# Recognizing the surface of a PTS EIIB domain

Methionine, proline and phenylalanine offer a partner plenty of greasy surface but few directional bonds. When polar groups lie among them, a binder must cover the nonpolar patches closely without leaving a hydrogen-bond donor or acceptor stranded. This is the problem posed by a site on a PTS EIIB type-3 domain-containing protein from Coriobacteriaceae, approached here with a helical minibinder of 82 residues.

Target sequence: MKWMLCCFAGMTTSILGAKLEEEARGRGLDVEVKVFPIAEAESAMDGMQAILLGPHVKYMAEELAKTAGDIPIYIIPPQDFGMMNTKKIVDAVLEAIG

Starting binder: SNPADYLMWKKILLELLEYSKSKNYSAEKIAEIVPNAFIEAYSFLKSKGYSEKTIDDIFVALFIVIDKYIIENKEFFDRLMQ

Modelled complex:
């Protein structure tokens, strides 16, 4: 399963991405988190099961939805993002996927 | 925009990142200390009576500041992600 994780710089979210993969693996889930700058999201979203947005790029969610089709877009709550509440983030993404 | 409490936490986070760079901290160390600073910021802002929405807005503003710092110091942060 592949999840896209976006913010402004891409590099700021790589640590969160690795922690999300670790949380998912601990649950027995095969998840690869691909980190992209928000500017690259539309061209890179094919094949993703979810798109996770850092809260500071949530303004792009509506525009991305025009091209995402059935791919769910999850805006990470600021407190979960800042404190890296990976258990809550993984729970919410899996719920959004259904 | 937000008053002295936001500016205080902005300064704390920037000084933390600058200190981390000056000490050449690993990605694992930064991933420990930065979220802990946000936990402390949450406790502080909550104790001051800020609403959850205001705390969220402050956090978003701080993430923008952090991203700008990381972009301005790309050479150091790129090395951490290898």
């Amino acid at each position: 399963m592949k999840w896209m994780l976006c913010c402004f710089a891409g590099m700021t979210t790589s640590i969160l991405g690795a922690k999300l993969e670790e949380e998912a693996r601990g649950r027995g889930l095969d998840v690869e988190v691909k980190v992209f700058p928000i500017a690259e999201a539309e061209s890179a979203m094919d094949g993703m099961q979810a798109i996770l947005l850092g809260p500071h790029v949530k303004y792009m969610a509506e525009e991305l939805a025009k091209t995402a089709g059935d791919i769910p877009i999850y805006i990470i709550p600021p407190q979960d993002f800042g404190m890296m509440n990976t258990k809550k983030i993984v729970d919410a993404v899996l719920e959004a996927i259904g | 925009s937000n008053p002295a409490d936001y500016l205080m936490w902005k300064k704390i986070l920037l000084e933390l990142l600058e200190y981390s760079k000056s000490k050449n901290y690993s990605a694992e160390k930064i991933a420990e200390i930065v979220p802990n600073a946000f936990i402390e910021a949450y406790s502080f802002l909550k104790s001051k009576g800020y609403s959850e929405k205001t705390i969220d807005d402050i956090f978003v503003a701080l993430f923008i500041v952090i991203d700008k710092y990381i972009i301005e110091n790309k050479e150091f942060f790129d090395r951490l992600m290898q």

All structures and binding changes described here are computational predictions, not observations. Each mutant is made from the running best and compared with it. Changes always refer to the binder.

## The methionine patch and the surface around target P78

The first mutant is E15R+P35K. Binder E15, in helix 1, has no steady contact with the target, while P35, in helix 2, rests against target M83 and M84. The pair is predicted to be helpful and becomes the running best. R15 makes no lasting contact either, and K35 covers the same methionines. Lysine may suit a helix better than proline while still offering nonpolar carbons, but the shift in charge could also matter, and neither change can be credited alone.

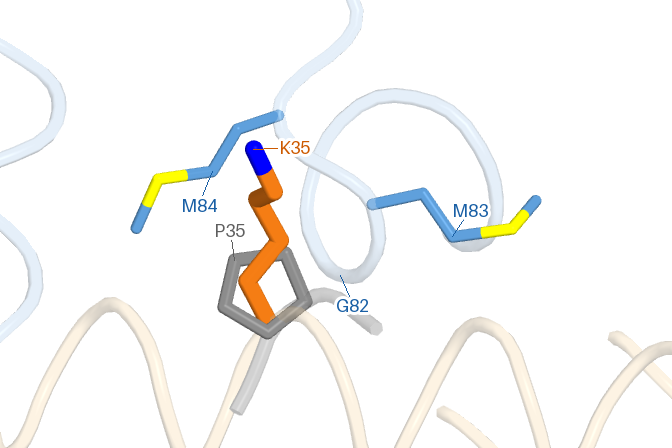
P35K beside target G82, M83 and M84, with the old side chain gray, the new one orange and the target's residues blue. Here and below, any dashes link polar atoms that lie close in one sampled model; a bond that most other predictions lack is treated as absent in the text.

D56L alters a helix 3 aspartate that lies against target P78 and hydrogen-bonds to target Q79. The change is predicted to be very harmful. No reliable bound arrangement emerges, so the leucine's contacts are unknown. Its side chain cannot hydrogen-bond, which may leave the target's glutamine short of a partner.

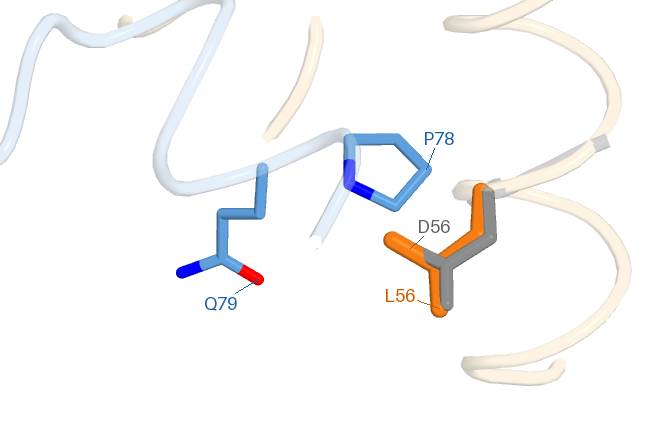
D56L with target P78 and Q79.

F63Y adds a hydroxyl to a helix 3 ring that touches target P55, H56, P78, F81 and G82. The prediction is that this is strongly harmful. Tyrosine keeps those contacts and adds hydrogen bonds to the backbone of target P78 and G82. Perhaps these bonds do not repay the cost of stripping water from the hydroxyl and fitting it into a close space.

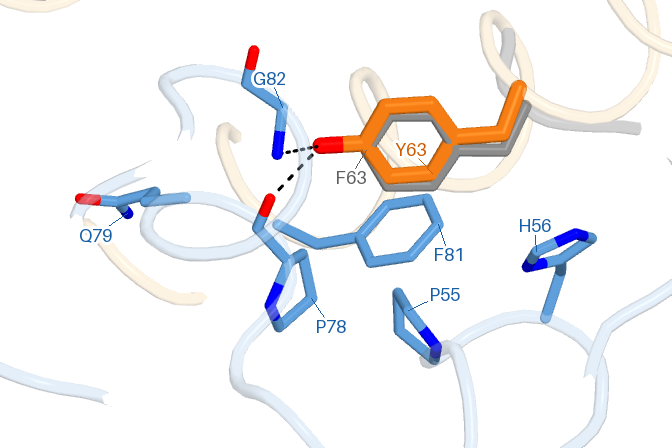
F63Y among target P55, H56, P78, Q79, F81 and G82.

In F59W+M81T, the original binder F59 lies on target P78 and Q79, and binder M81, in helix 4, meets target M11. Together the changes are predicted to do considerable harm. W59 extends to target M83, and T81 and binder I70 touch target M11, but binder K35 leaves target M84 and binder F38 leaves target G82. The larger ring may displace helix 2, although the threonine could share the blame.

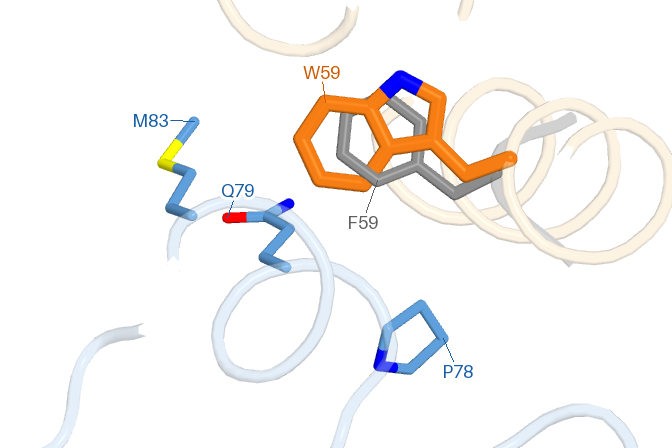
F59W with target P78, Q79 and M83.

K35L replaces the lysine lying across target M83 and M84. It is predicted to be harmless, with no real gain, so lysine stays. Leucine covers both methionines. Binder F59 now reaches target M83, and binder I70 takes up a contact with target M11 as binder A27 loses one. The positive charge at position 35 seems dispensable, suggesting that the carbon chain is what the methionines use.

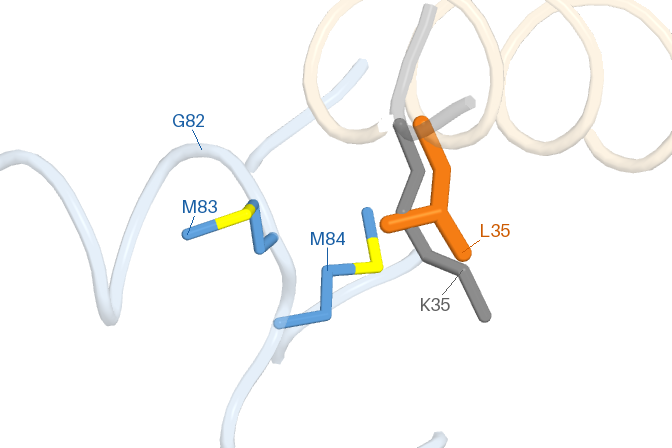
K35L beside target G82, M83 and M84.

## The center of the interface and its flanks

I39E+F63I changes both a helix 2 isoleucine on target M83 and the phenylalanine spanning target P55, H56, P78, F81 and G82. The combination is predicted to be harmless but no improvement, and is not kept. E39 still touches target M83, whereas I63 retains only target H56 and F81. Binder F38 and F59 gain target M83 and binder A31 gains target M84, while binder A27 and I30 release target M11 and K35 releases target M84. This repacking may offset the missing ring.

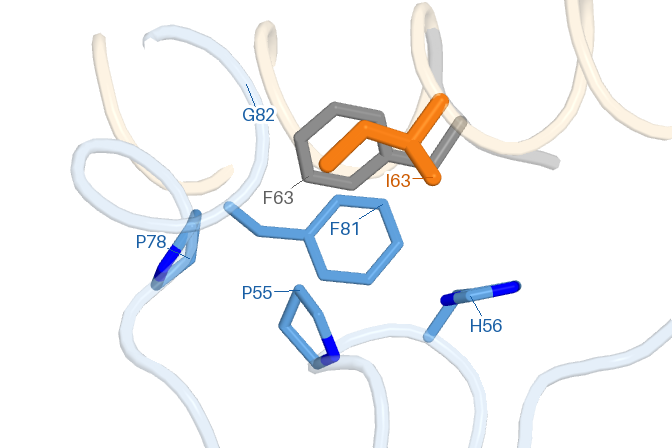
F63I among target P55, H56, P78, F81 and G82.

V60I+F77M involves a helix 3 valine against target H56 and P78 and a helix 4 phenylalanine against target M11. This mutant is also predicted to be harmless, and the running best stands. I60 adds target P55, M77 stays on target M11, and binder V34 meets target T12. Both replacements preserve nonpolar character, and isoleucine keeps valine's branch near the backbone, which may explain the tolerance.

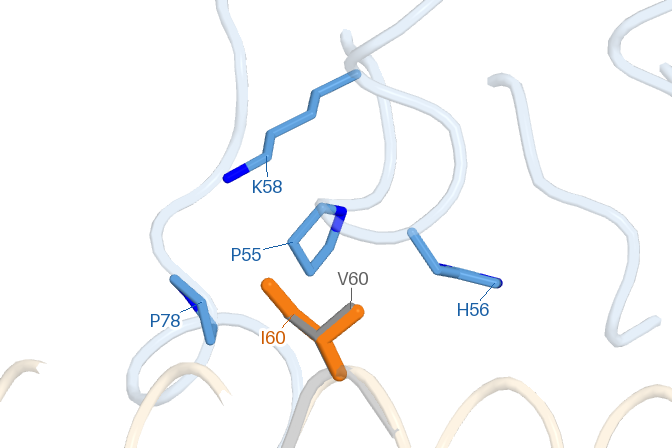
V60I with target P55, H56, K58 and P78.

E32S+V60L pairs a change at binder E32, which only grazes target K19, with another replacement of the valine on target H56 and P78. A large harmful effect is predicted. S32 has no stable contact, and L60 touches target P55 and H56 but misses P78, while binder D56 adds packing against target Q79. Leucine branches farther out than valine and may fit poorly, though losing an acid near a target lysine could also contribute.

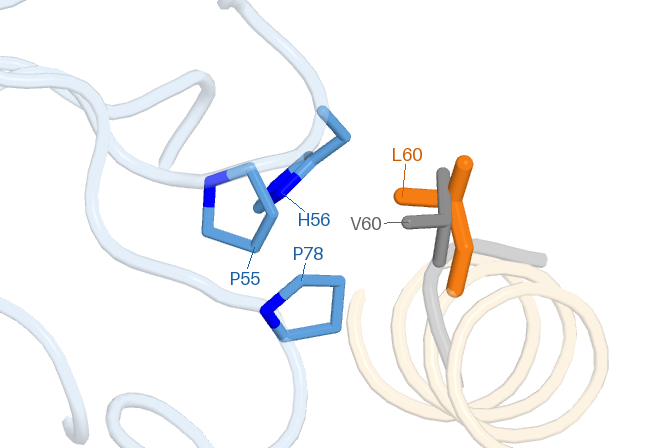
V60L with target P55, H56 and P78.

A31F+V60L combines that same valine change with enlargement of a helix 2 alanine that touches target I15. It is predicted to be severely harmful. The complex cannot be modelled with confidence, leaving no new contacts to interpret. Crowding by the phenylalanine is plausible, but V60L is again present and clouds the attribution.

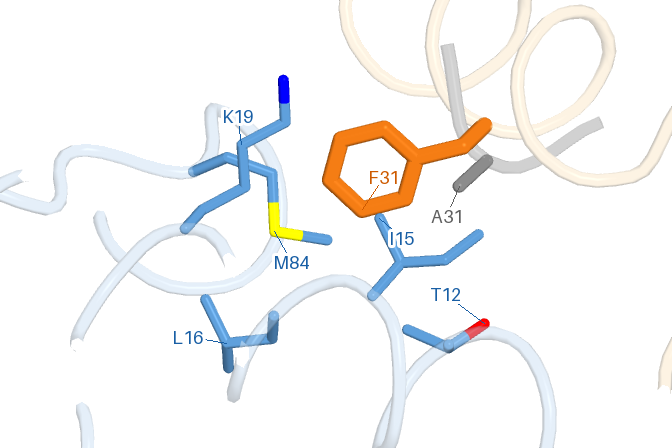
A31F near target T12, I15, L16, K19 and M84.

F59Y places a hydroxyl on the ring that covers target P78 and Q79. The model predicts a harmless change with no advantage, and phenylalanine is retained. Y59 keeps both partners and reaches target M83. Binder I70 gains target M11, while K35 loses target M84. Position 59 apparently has room for a hydroxyl that position 63 does not accept, so the same substitution can have quite different predicted effects one helical turn apart.

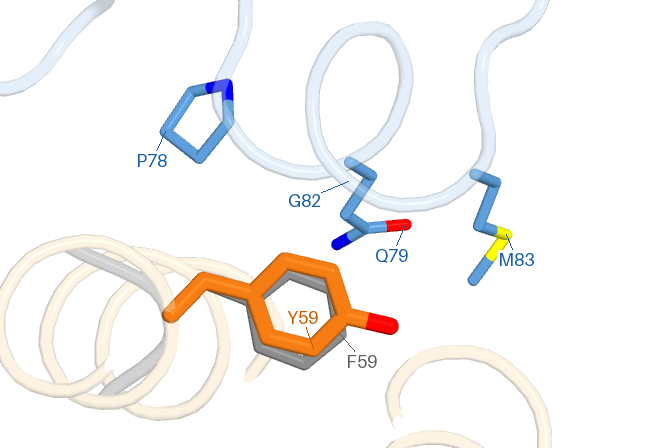
F59Y with target P78, Q79, G82 and M83.

K35P+F63V returns proline to the position on target M83 and M84 and shrinks the central phenylalanine on target P55, H56, P78, F81 and G82. These changes are predicted to be highly harmful. P35 touches both methionines, and V63 reaches only target H56 and F81. Isoleucine kept the same partners in a tolerated mutant, so that loss is not a sufficient explanation. Valine's smaller volume, the proline's effect on its helix or the absence of compensating contacts may be responsible.

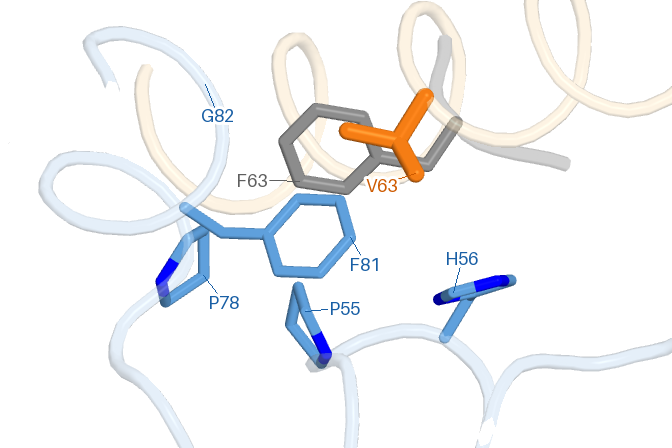
F63V among target P55, H56, P78, F81 and G82.

## The target's M11 helix and the edges of the site

A27F+A31F enlarges two helix 2 alanines, which touch target M11 and I15 respectively. The pair is predicted to be very harmful. Each ring keeps its alanine's partner, and binder I70 gains target M11, so the contacts alone do not explain the result. Where a methyl group already reaches the target, a ring may simply hold the helices too far apart.

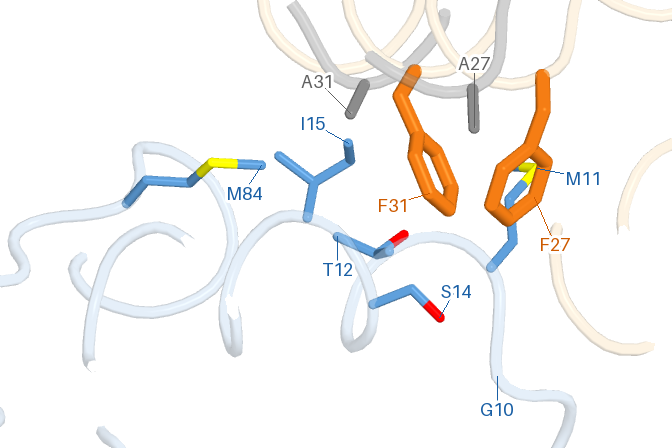
A27F and A31F near target G10, M11, T12, S14, I15 and M84.

I66R replaces a helix 3 isoleucine that has no consistent target contact. The change is predicted to be helpful and is carried forward in the running best. R66 both packs against target T12 and hydrogen-bonds to it. Arginine's long, flexible chain probably bridges a gap that isoleucine cannot, bringing a donor to the threonine. Because the change is made alone, the predicted benefit belongs to this position.

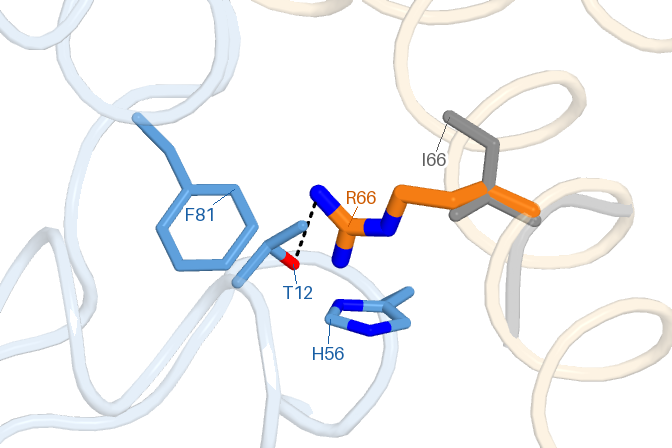
I66R with target T12, H56 and F81.

I30M+I55E alters binder I30, in helix 2 against target M11, and binder I55, in helix 3 and just brushing target Q79. Substantial harm is predicted. The mutant has no trustworthy binding pose, so any explanation is tentative. The isoleucines may help support the binder's own helices, a role that a flexible methionine or a charged glutamate could fill less well.

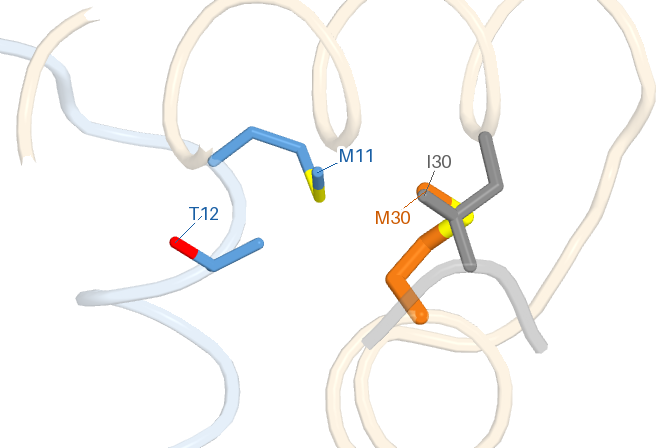
I30M near target M11 and T12, with the mutant laid onto the earlier design's pose.

K35R+I39L makes conservative changes to the lysine on target M83 and M84 and the isoleucine on target M83. The pair is predicted to be harmful, though less so than the preceding mutant. Both positions keep their partners, and R35 adds a hydrogen bond to the backbone of target M83. The contacts give no reason for the decline, but a subtly poorer fit of either side chain is possible.

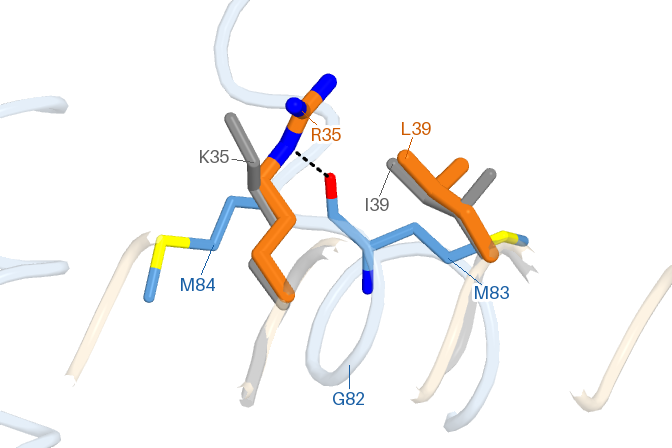
K35R and I39L beside target G82, M83 and M84.

E18K+I71L changes a helix 1 glutamate without a steady target partner and a helix 3 isoleucine in marginal contact with target A9. This mutant is predicted to be helpful and takes over as the running best. K18 forms no persistent contact, while L71 settles against target A9. Leucine's shape may reach this loop better, and it generally favors helices, but the charge reversal may also contribute.

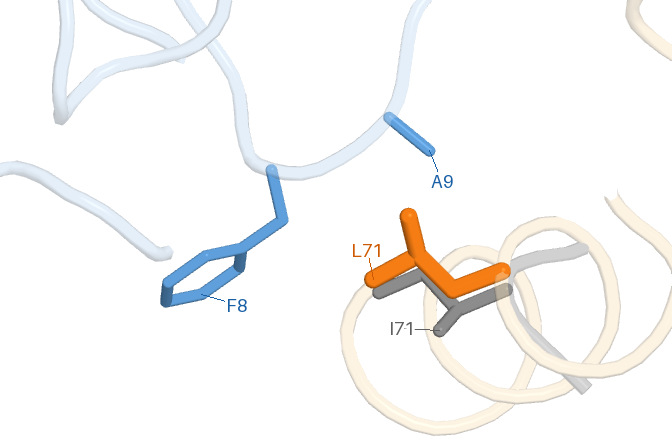
I71L with target F8 and A9.

K35N+R66Y replaces the lysine on target M83 and M84 and the arginine bonded to target T12. The predicted effect is strongly harmful. N35 hydrogen-bonds to the backbone of target G82 and M83 but packs only against M84. Y66 keeps the bond and packing with target T12 and adds target M11. Binder I55 gains target Q79 and L71 gains target F8, while V60 loses target P55. Reduced methionine cover or the loss of positive charge at position 66 may outweigh the new contacts.

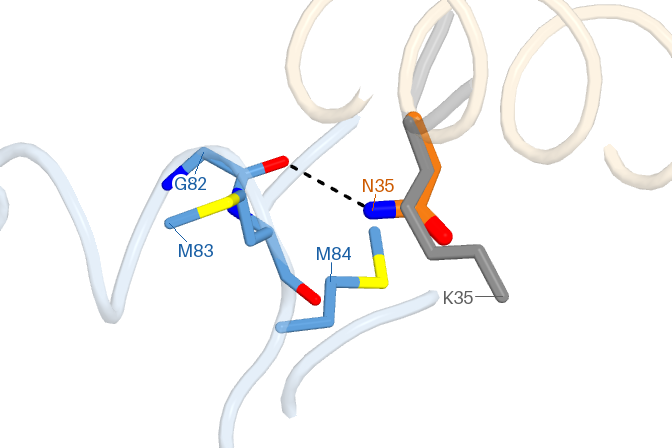
K35N beside target G82, M83 and M84.

D56W puts a large ring in place of the aspartate that touches target P78 and bonds to target Q79. It is predicted to be very harmful. W56 still hydrogen-bonds to target Q79 and packs against target P77, P78 and Q79. However, binder V60 loses target P78, and binder D67 loses its bond to the backbone of target F8. The bulk probably shifts helix 3. Together with D56L, this suggests that the position suits a small polar side chain.

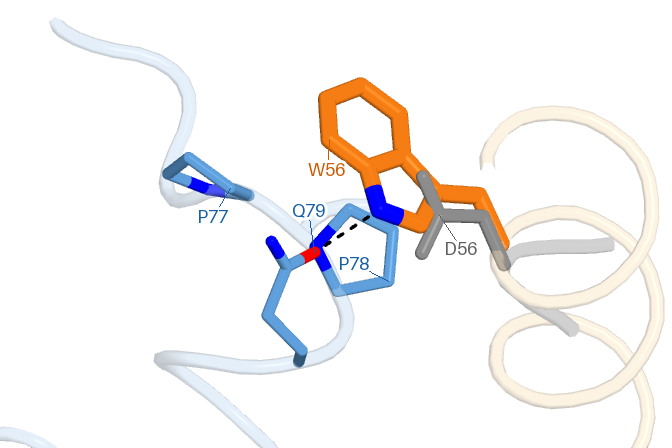
D56W with target P77, P78 and Q79.

## The interface as a whole

The best design overall carries E15R+E18K+P35K+I66R+I71L. It is predicted to bind far better than the starting design, and its interface is modelled with confidence.

Final binder: SNPADYLMWKKILLRLLKYSKSKNYSAEKIAEIVKNAFIEAYSFLKSKGYSEKTIDDIFVALFIVRDKYILENKEFFDRLMQ

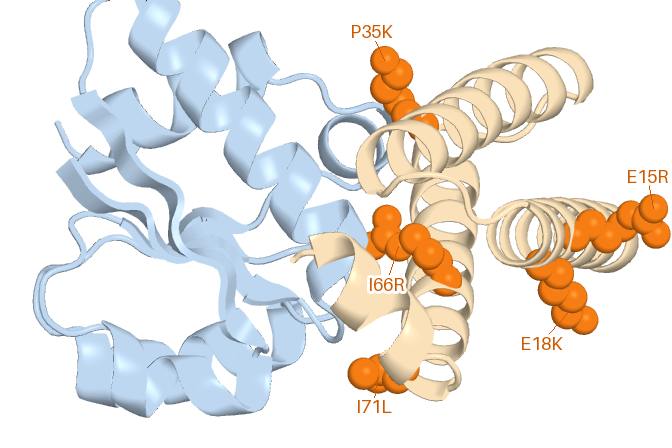
The final complex, with the target pale blue, the binder pale orange and the side chains that differ from the start shown as orange spheres.

The predictions favor a nonpolar center on binder helix 3, with F59, V60 and F63 covering target P78 and its neighbors. Tyrosine is tolerated at position 59, and isoleucine at 60 or 63 in the combinations tried. Polar groups border this center: binder E52 and D56 bond to target Q79, D67 to target H56 and the F8 backbone, and R66 to target T12. Of these, D56 and R66 have the support of single changes.

On the flanks, the predictions favor lysine or leucine at binder position 35 over target M83 and M84, and alanines at 27 and 31 against target M11 and I15. Leucine at 71, against target A9, and positive residues at 15 and 18 appear in favored pairs, although their separate effects are unknown.

The predictions argue against a hydroxyl at position 63 and a large or purely nonpolar residue at 56. Less certainly, because they come with other changes, they also disfavor leucine at 60, tryptophan at 59 and rings at 27 and 31. Added contacts and hydrogen bonds are no guarantee of predicted gain on this surface, and seem most useful where they leave the existing fit undisturbed.